Student: How can a nanobody grip a site that mixes greasy side chains with charged ones? The target is a DUF2147 domain-containing protein from a Bacteroidota bacterium.

Target sequence: MKSQRLIGILFILMAGKGVPAQSIEGVWKGTSSCQIKSSPCRDEIVVYHISKDSTGKSYEVIANKMVEGKEEHMGTLNFTYDDKQKVFVSVDSARNARWDFKLTGNAMKGTLMYKGDLYRLVDVKKEN

Starting binder: QVQLQESGGGLVQAGGSLRLSCAASGSTSSIKYMGWYRQAPGKEREQVAGIDNYGSTYYADSVKGRFTISRDNDTVYLQMNSLKPEDTAVYYCAAYLKTKNRFFDEPAYWGQGTQVTVSS

Modelled complex:
């Protein structure tokens, strides 16, 4: 075993700093831009708290928005992740709604489609 | 728990005017936005105007400059000027509620509709 892998602080810091990008769990913050003009829909600053469930098969997303500097709860969604295509999806068949995000590094961008129309464009980044 | 009652529809000549009213009753403090919609035969229902609790308004391009939405307490009005035959439709009032934990807005209550017919 080479002692260079055991030089503690330097390798630990470089390893911890160099490869954080692939974990979906954590806090993600950014914008949710309203794409329809004919409703009370407005642009939002959103904060998603993402945790993996105990089965490892899906993720719980606690979705909040910023109102006067504080998080206000919007709802909780269940997402699945396709690692081959790097897509993160939640479907509400009863409401004909689909969240569809593409994960690239520490960024997640995507759409809310609602009843066949583009409702929101979402652009969030992982907070450290 | 919210009821909406439209009035003011009727038959009018092209170029004429009508004023629609929508009286809201019940739990009206829960309303955050009210809209006017219309549906012509064979077409999808479309929003033509809307107003929030702060007086901010929306108008569809097809009615901008001719229609004016306004509110007095729990009554919302749609003043329709320079009416055209293509404005012929059933006009509906709709209310959106103050709700938490929602990802998209939908009308929660609708009025019964009032017919507007514009003859050429």
């Amino acid at each position: 075993m080479k002692s260079q892998r055991l030089i503690g602080i330097l390798f630990i810091l470089m390893a911890g700093k160099g490869v954080p990008a692939q974990s979906i769990e954590g806090v993600w913050k950014g914008t949710s831009s309203c794409q329809i003009k004919s409703s009370p829909c407005r642009d939002e600053i959103v904060v998603y708290h993402i945790s993996k469930d105990s089965t490892g098969k899906s993720y719980e997303v606690i979705a909040n928005k910023m109102v006067e500097g504080k998080e206000e709860h919007m709802g909780t969604l269940n997402f699945t992740y396709d690692d081959k295509q790097k897509v993160f999806v939640s479907v509400d068949s009863a409401r004909n709604a689909r969240w569809d995000f593409k994960l690239t590094g520490n960024a997640m961008k995507g759409t809310l489609m609602y009843k066949g129309d583009l409702y929101r464009l979402v652009d969030v980044k992982k907070e450290n | 728990q919210v009821q909406l009652q439209e009035s003011g529809g009727g038959l009018v000549q092209a170029g004429g005017s009508l004023r629609l009213s929508c009286a809201a009753s019940g739990s009206t403090s829960s309303i955050k936005y009210m809209g006017w919609y219309r549906q012509a035969p064979g077409k999808e229902r479309e929003q033509v105007a809307g107003i929030d609790n702060y007086g901010s308004t929306y108008y569809a391009d097809s009615v901008k400059g001719r229609f004016t939405i306004s509110r007095d307490n729990d009554t919302v009005y749609l003043q329709m000027n320079s009416l055209k035959p293509e404005d012929t439709a059933v006009y509906y009032c709709a209310a959106y509620l103050k709700t938490k934990n929602r990802f998209f807005d939908e009308p929660a209550y609708w009025g019964q509709g009032t017919q507007v017919t514009v003859s050429s």

Tutor: It must bury nonpolar surface without stranding charges. None of these binders has been made or tested; all structures and outcomes are predictions. Numbering is sequential along each chain, with no antibody scheme.

Student: Is binding lower or higher after changing the binder's K to Y at position 32, Y to N at 33 and F to V at 104?

Tutor: Higher, by prediction, so these edits carry forward. In CDR1, Y32 only grazes target P40, while N33 keeps P40 but loses target S39. In CDR3, V104 retains target Y114 and Y119, giving up R95, A97 and L112. Binder Y58 gains target S39 and P40, which may compensate.

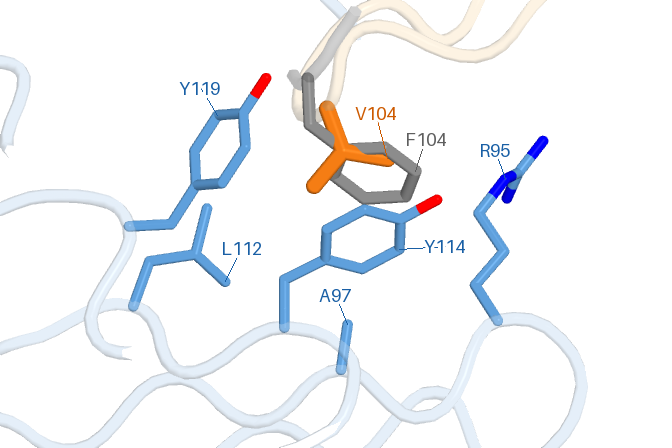
F to V at position 104, old side chain gray and new orange, with target R95, Y114 and Y119 in blue. Here and below, any dashes link polar atoms that lie close in one sampled model; a bond that most other predictions lack is treated as absent in the text.

Student: Would binding suffer with N to W at position 33, Y to H at 96 and D to P at 105?

Tutor: Yes, predicted binding suffers badly against the best design so far. W33 still meets target P40, but H96 lets go. P105 loses hydrogen bonds to target C41 and Y119, plausibly because proline has neither a carboxylate nor a backbone NH.

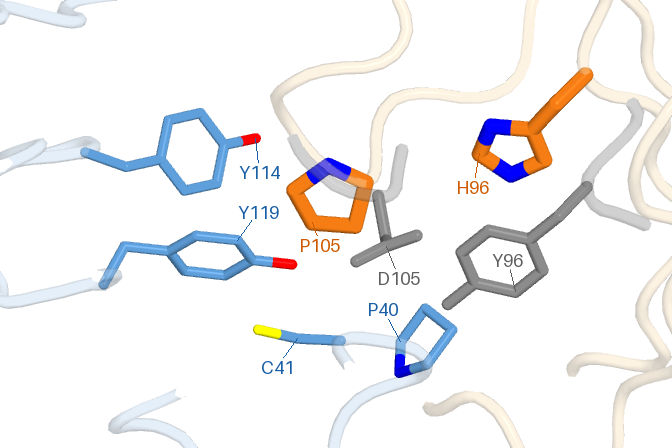
D to P at position 105 and Y to H at 96, with target P40, C41 and Y119.

Student: What happens to affinity with N to F at position 33, Y to V at 58 and R to I at 102?

Tutor: Predicted affinity falls. F33 keeps target P40, but V58 in CDR2 abandons the target's S38 to P40 loop stretch. I102 preserves the backbone hydrogen bond to target M74 while losing the salt bridge to E72.

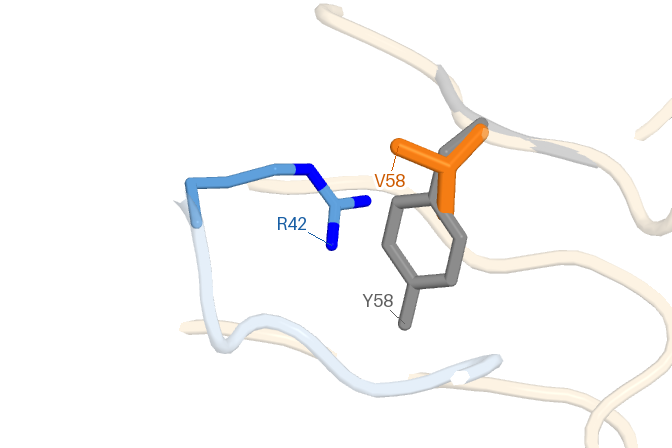
Y to V at position 58 near target R42, with the old binder overlaid on the new pose.

Student: Do we lose affinity with V to P at position 104 and D to N at 105?

Tutor: Yes, computed affinity falls steeply, and no reliable pose emerges. The old pair contacts target Y114, Y119, P40 and C41; proline may distort that binder segment.

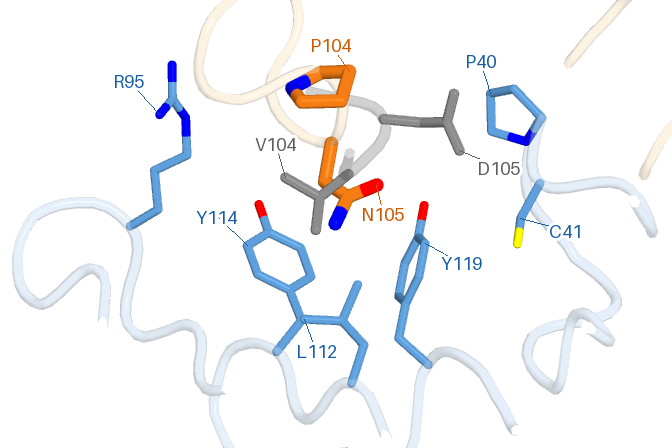
V to P at position 104 and D to N at 105, overlaid on the earlier pose by target Y114 and Y119.

Student: Do N to Y at position 33 and V to F at 104 make the binder stick better?

Tutor: No, restoring these starting residues worsens predicted binding. F104 reaches more target residues, including W99 and L112, and Y33 keeps target P40, but binder Y58 loses target S39 and P40. Extra bulk may cost packing elsewhere.

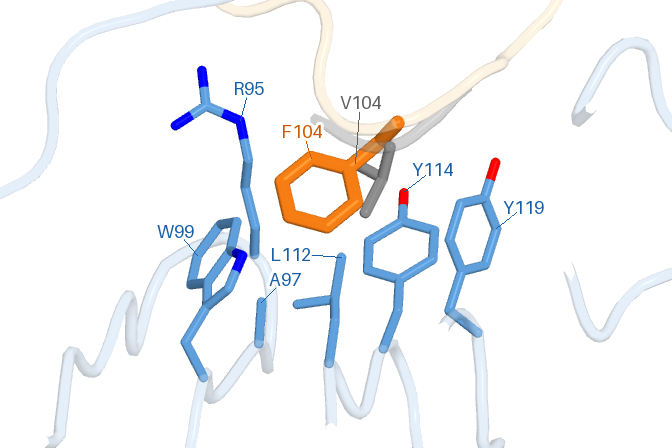
V to F at position 104, with target W99, L112 and Y114.

Student: Is binding lower or higher after S to F at position 56?

Tutor: Higher in the prediction, and the edit is kept. This CDR2 residue trades a hydrogen bond to target R42 for packing against it, and binder D52 gains a salt bridge there. The ring probably suits arginine's flat charged group.

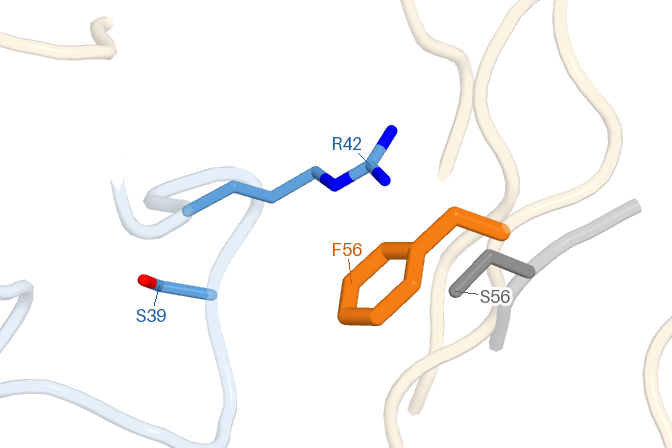
S to F at position 56, with target S39 and R42.

Student: Would binding suffer with Y to L at position 96, R to I at 102 and F to W at 103?

Tutor: Yes, modelled binding suffers greatly. L96 keeps target P40, but I102 loses the bonds to target E72, H73 and M74. W103 loses target A63, L77 and W99, suggesting that the larger ring fits poorly.

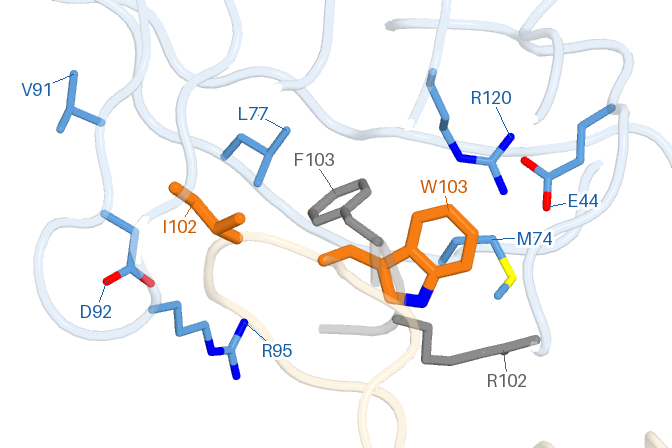
F to W at position 103 and R to I at 102, with target M74, L77 and R95.

Student: What happens to affinity with V to M at position 104 and E to L at 106?

Tutor: Predicted affinity drops sharply, leaving the binder's placement uncertain. Leucine cannot reproduce binder E106's salt bridge to target R95 or its hydrogen bond to Y114, though methionine may also contribute.

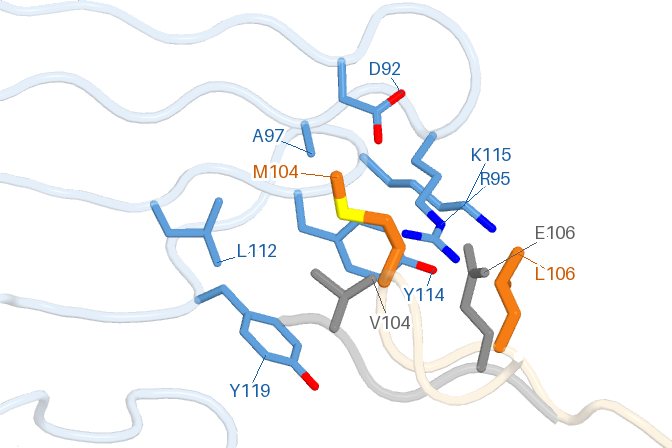
V to M at position 104 and E to L at 106, overlaid on the earlier pose by target R95 and Y114.

Student: Do we lose affinity with D to V at position 52 and Y to D at 54?

Tutor: No, we gain predicted affinity, and both edits stay. The salt bridge to target R42 passes from binder position 52 to 54, where tyrosine only brushed target V67. V52 now rests against target P40, although binder Y96 loses that contact.

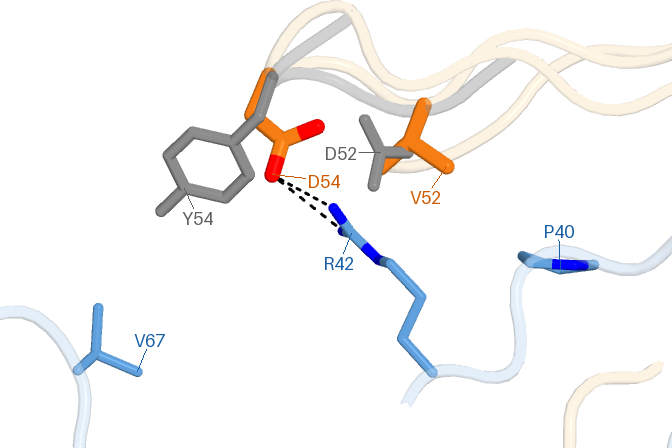
D to V at position 52 and Y to D at 54, with target P40, R42 and V67.

Student: Do F to I at position 56 and N to R at 101 improve binding?

Tutor: No, computed binding worsens. I56 scarcely reaches target R42. R101 gives up a hydrogen bond to target R95 and sits near target K65, where repulsion may explain why binder R102 loses its bonds.

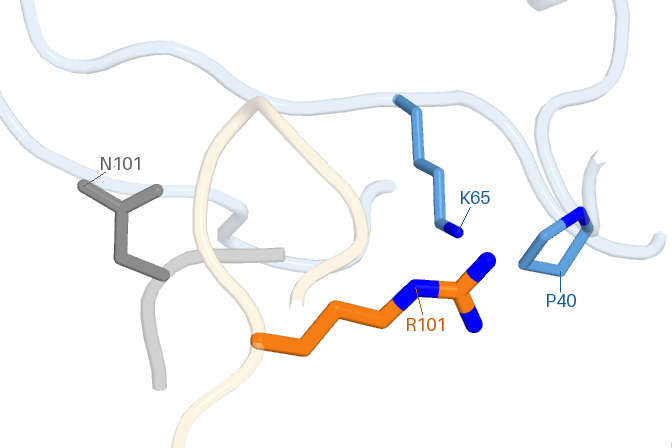
N to R at position 101 near target K65, with the old binder overlaid on the new pose.

Student: Would binding suffer with N to F at position 33, Y to R at 59 and N to F at 101?

Tutor: Yes, severely, by prediction. R59 loses a backbone hydrogen bond to target S38, and F101 lies against target R95 and W99 without asparagine's hydrogen bond. F33 keeps target P40 but may crowd out binder V52 and Y58, which both lose it.

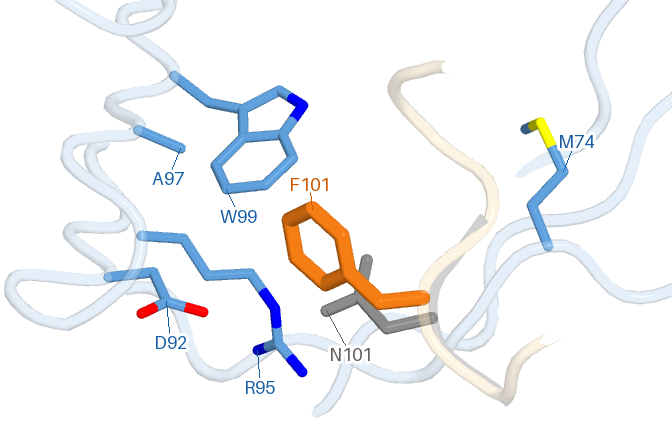
N to F at position 101, with target R95 and W99.

Student: What happens to affinity with F to E at position 56, V to W at 104 and D to F at 105?

Tutor: Expected affinity falls a long way. E56 gains a salt bridge to target R42, but binder D54 loses its own. W104 and F105 spread over more target residues, yet position 105's hydrogen bonds to target Y119 disappear.

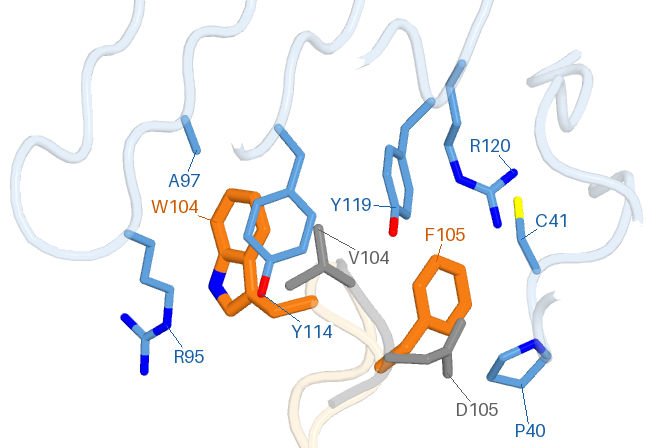
V to W at position 104 and D to F at 105, with target R95, Y114 and Y119.

Student: Do we lose affinity with F to H at position 56, Y to R at 58 and V to D at 104?

Tutor: Yes, the predicted loss is large, with no dependable pose. Charges replace side chains that lay against target P40, Y114 and Y119, and burying them is probably costly. The ring against target R42 changes too.

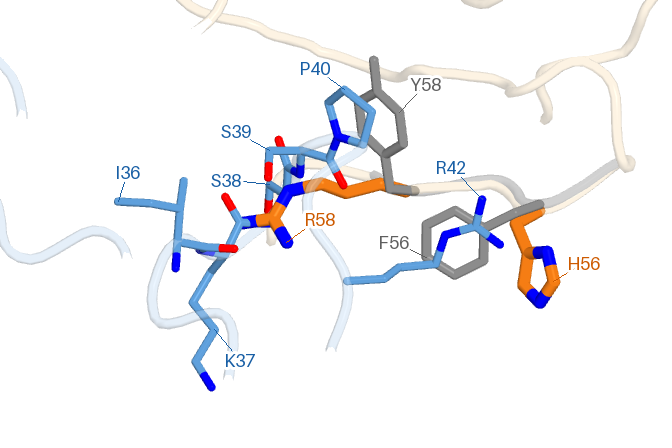
Y to R at position 58 and F to H at 56, overlaid on the earlier pose by target P40 and R42.

Student: Does D to E at position 105 make the binder stick better?

Tutor: No, predicted binding is worse. E105 keeps target P40 but loses the hydrogen bonds to target Y119, and binder N33 and V52 slip off P40. The charge is unchanged, so length seems to matter.

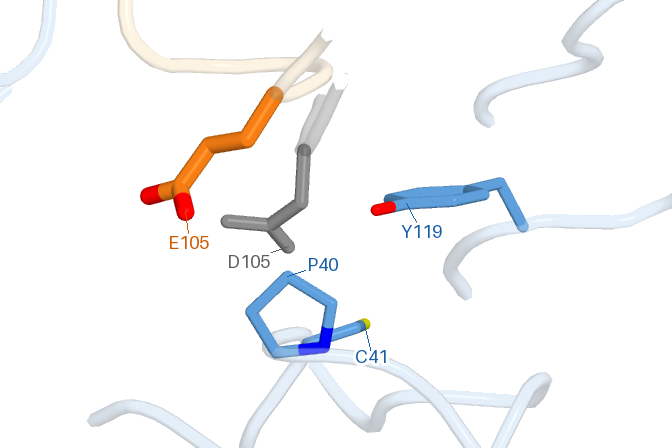
D to E at position 105, with target P40, C41 and Y119.

Student: Is binding lower or higher after N to K at position 33, Y to L at 58 and R to M at 102?

Tutor: Much lower, by prediction, and the new contacts are uncertain. Removing both the ring against the target's P40 loop and the charge paired with target E72 may loosen two anchors together.

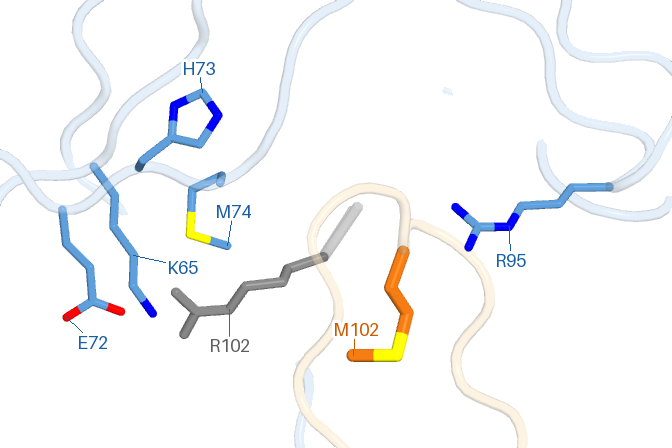
R to M at position 102, overlaid on the earlier pose by target E72 and M74.

Student: Would binding suffer with D to E at position 54, F to M at 56 and K to R at 100?

Tutor: Yes, modelled binding suffers heavily, without a trustworthy pose. Binder D54 and F56 both engage target R42, while K100 only skims target M74 and G75. These contacts do not readily explain so large a loss from mild substitutions.

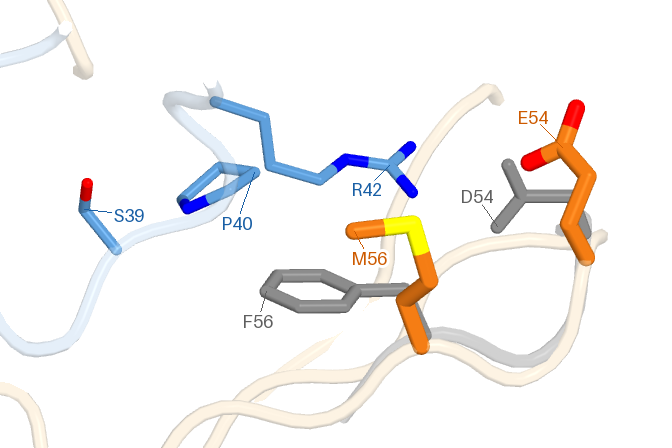
F to M at position 56 and D to E at 54, overlaid on the earlier pose by target R42.

Student: What happens to affinity with D to L at position 54 and F to N at 103?

Tutor: Computed affinity plunges, and the binder cannot be placed reliably. Leucine cannot form the salt bridge to target R42, and asparagine probably suits the greasy patch around target L77 and W99 poorly.

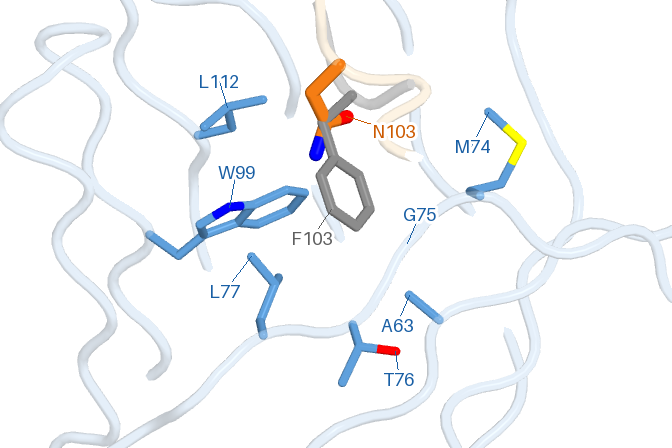
F to N at position 103, overlaid on the earlier pose by target M74, L77 and W99.

Student: Do we lose affinity with F to S at position 103?

Tutor: Yes, predicted affinity falls sharply. S103 hydrogen-bonds to target D92 instead of covering A63, M74, G75, L77 and W99, and the binder shifts. This single edit suggests that the phenyl ring anchors the pose.

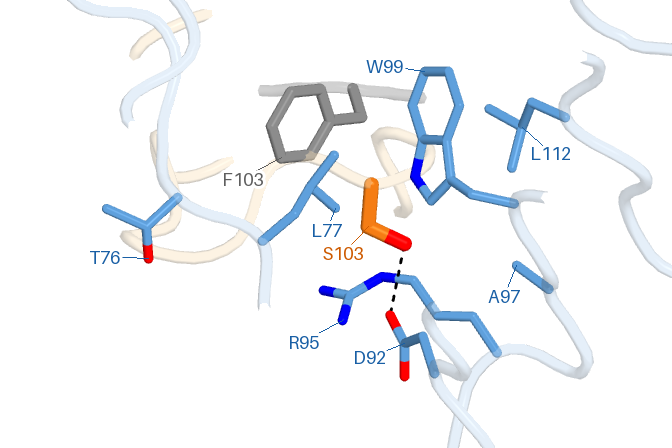
F to S at position 103, with target L77, D92 and W99.

Student: Which design is best overall?

Tutor: The one carrying Y32, N33, V52, D54, F56 and V104, predicted to bind far better than the starting binder, with a confidently modelled interface.

Its sequence: QVQLQESGGGLVQAGGSLRLSCAASGSTSSIYNMGWYRQAPGKEREQVAGIVNDGFTYYADSVKGRFTISRDNDTVYLQMNSLKPEDTAVYYCAAYLKTKNRFVDEPAYWGQGTQVTVSS

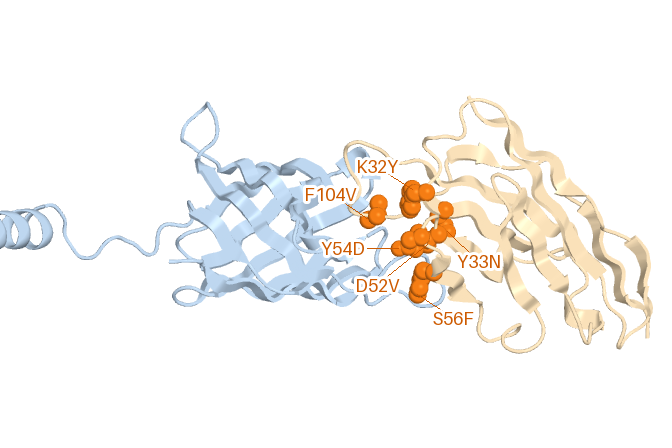
The final complex, target pale blue and binder pale orange, with side chains that differ from the start as orange spheres.

Student: What does this target want from a binder?

Tutor: In CDR3, the predictions favor F103 on the hydrophobic patch of the target's strands and a short acid, D105, bonded to target Y119. In CDR2, they favor aromatic F56 against target R42. Single edits support all three.

Less directly, combined edits favor binder N33, V52 and Y58 around target P40, acidic D54 beside target R42, and basic R102 beside target E72. They also favor neutral, polar N101 at target R95, with compact V104 and acidic E106 against target Y114.

The predictions argue against a small polar residue at binder position 103 or a longer acid at 105 and, more tentatively, against bulk at 33 or 104, proline at 104 or 105, and added positive charge near target K65.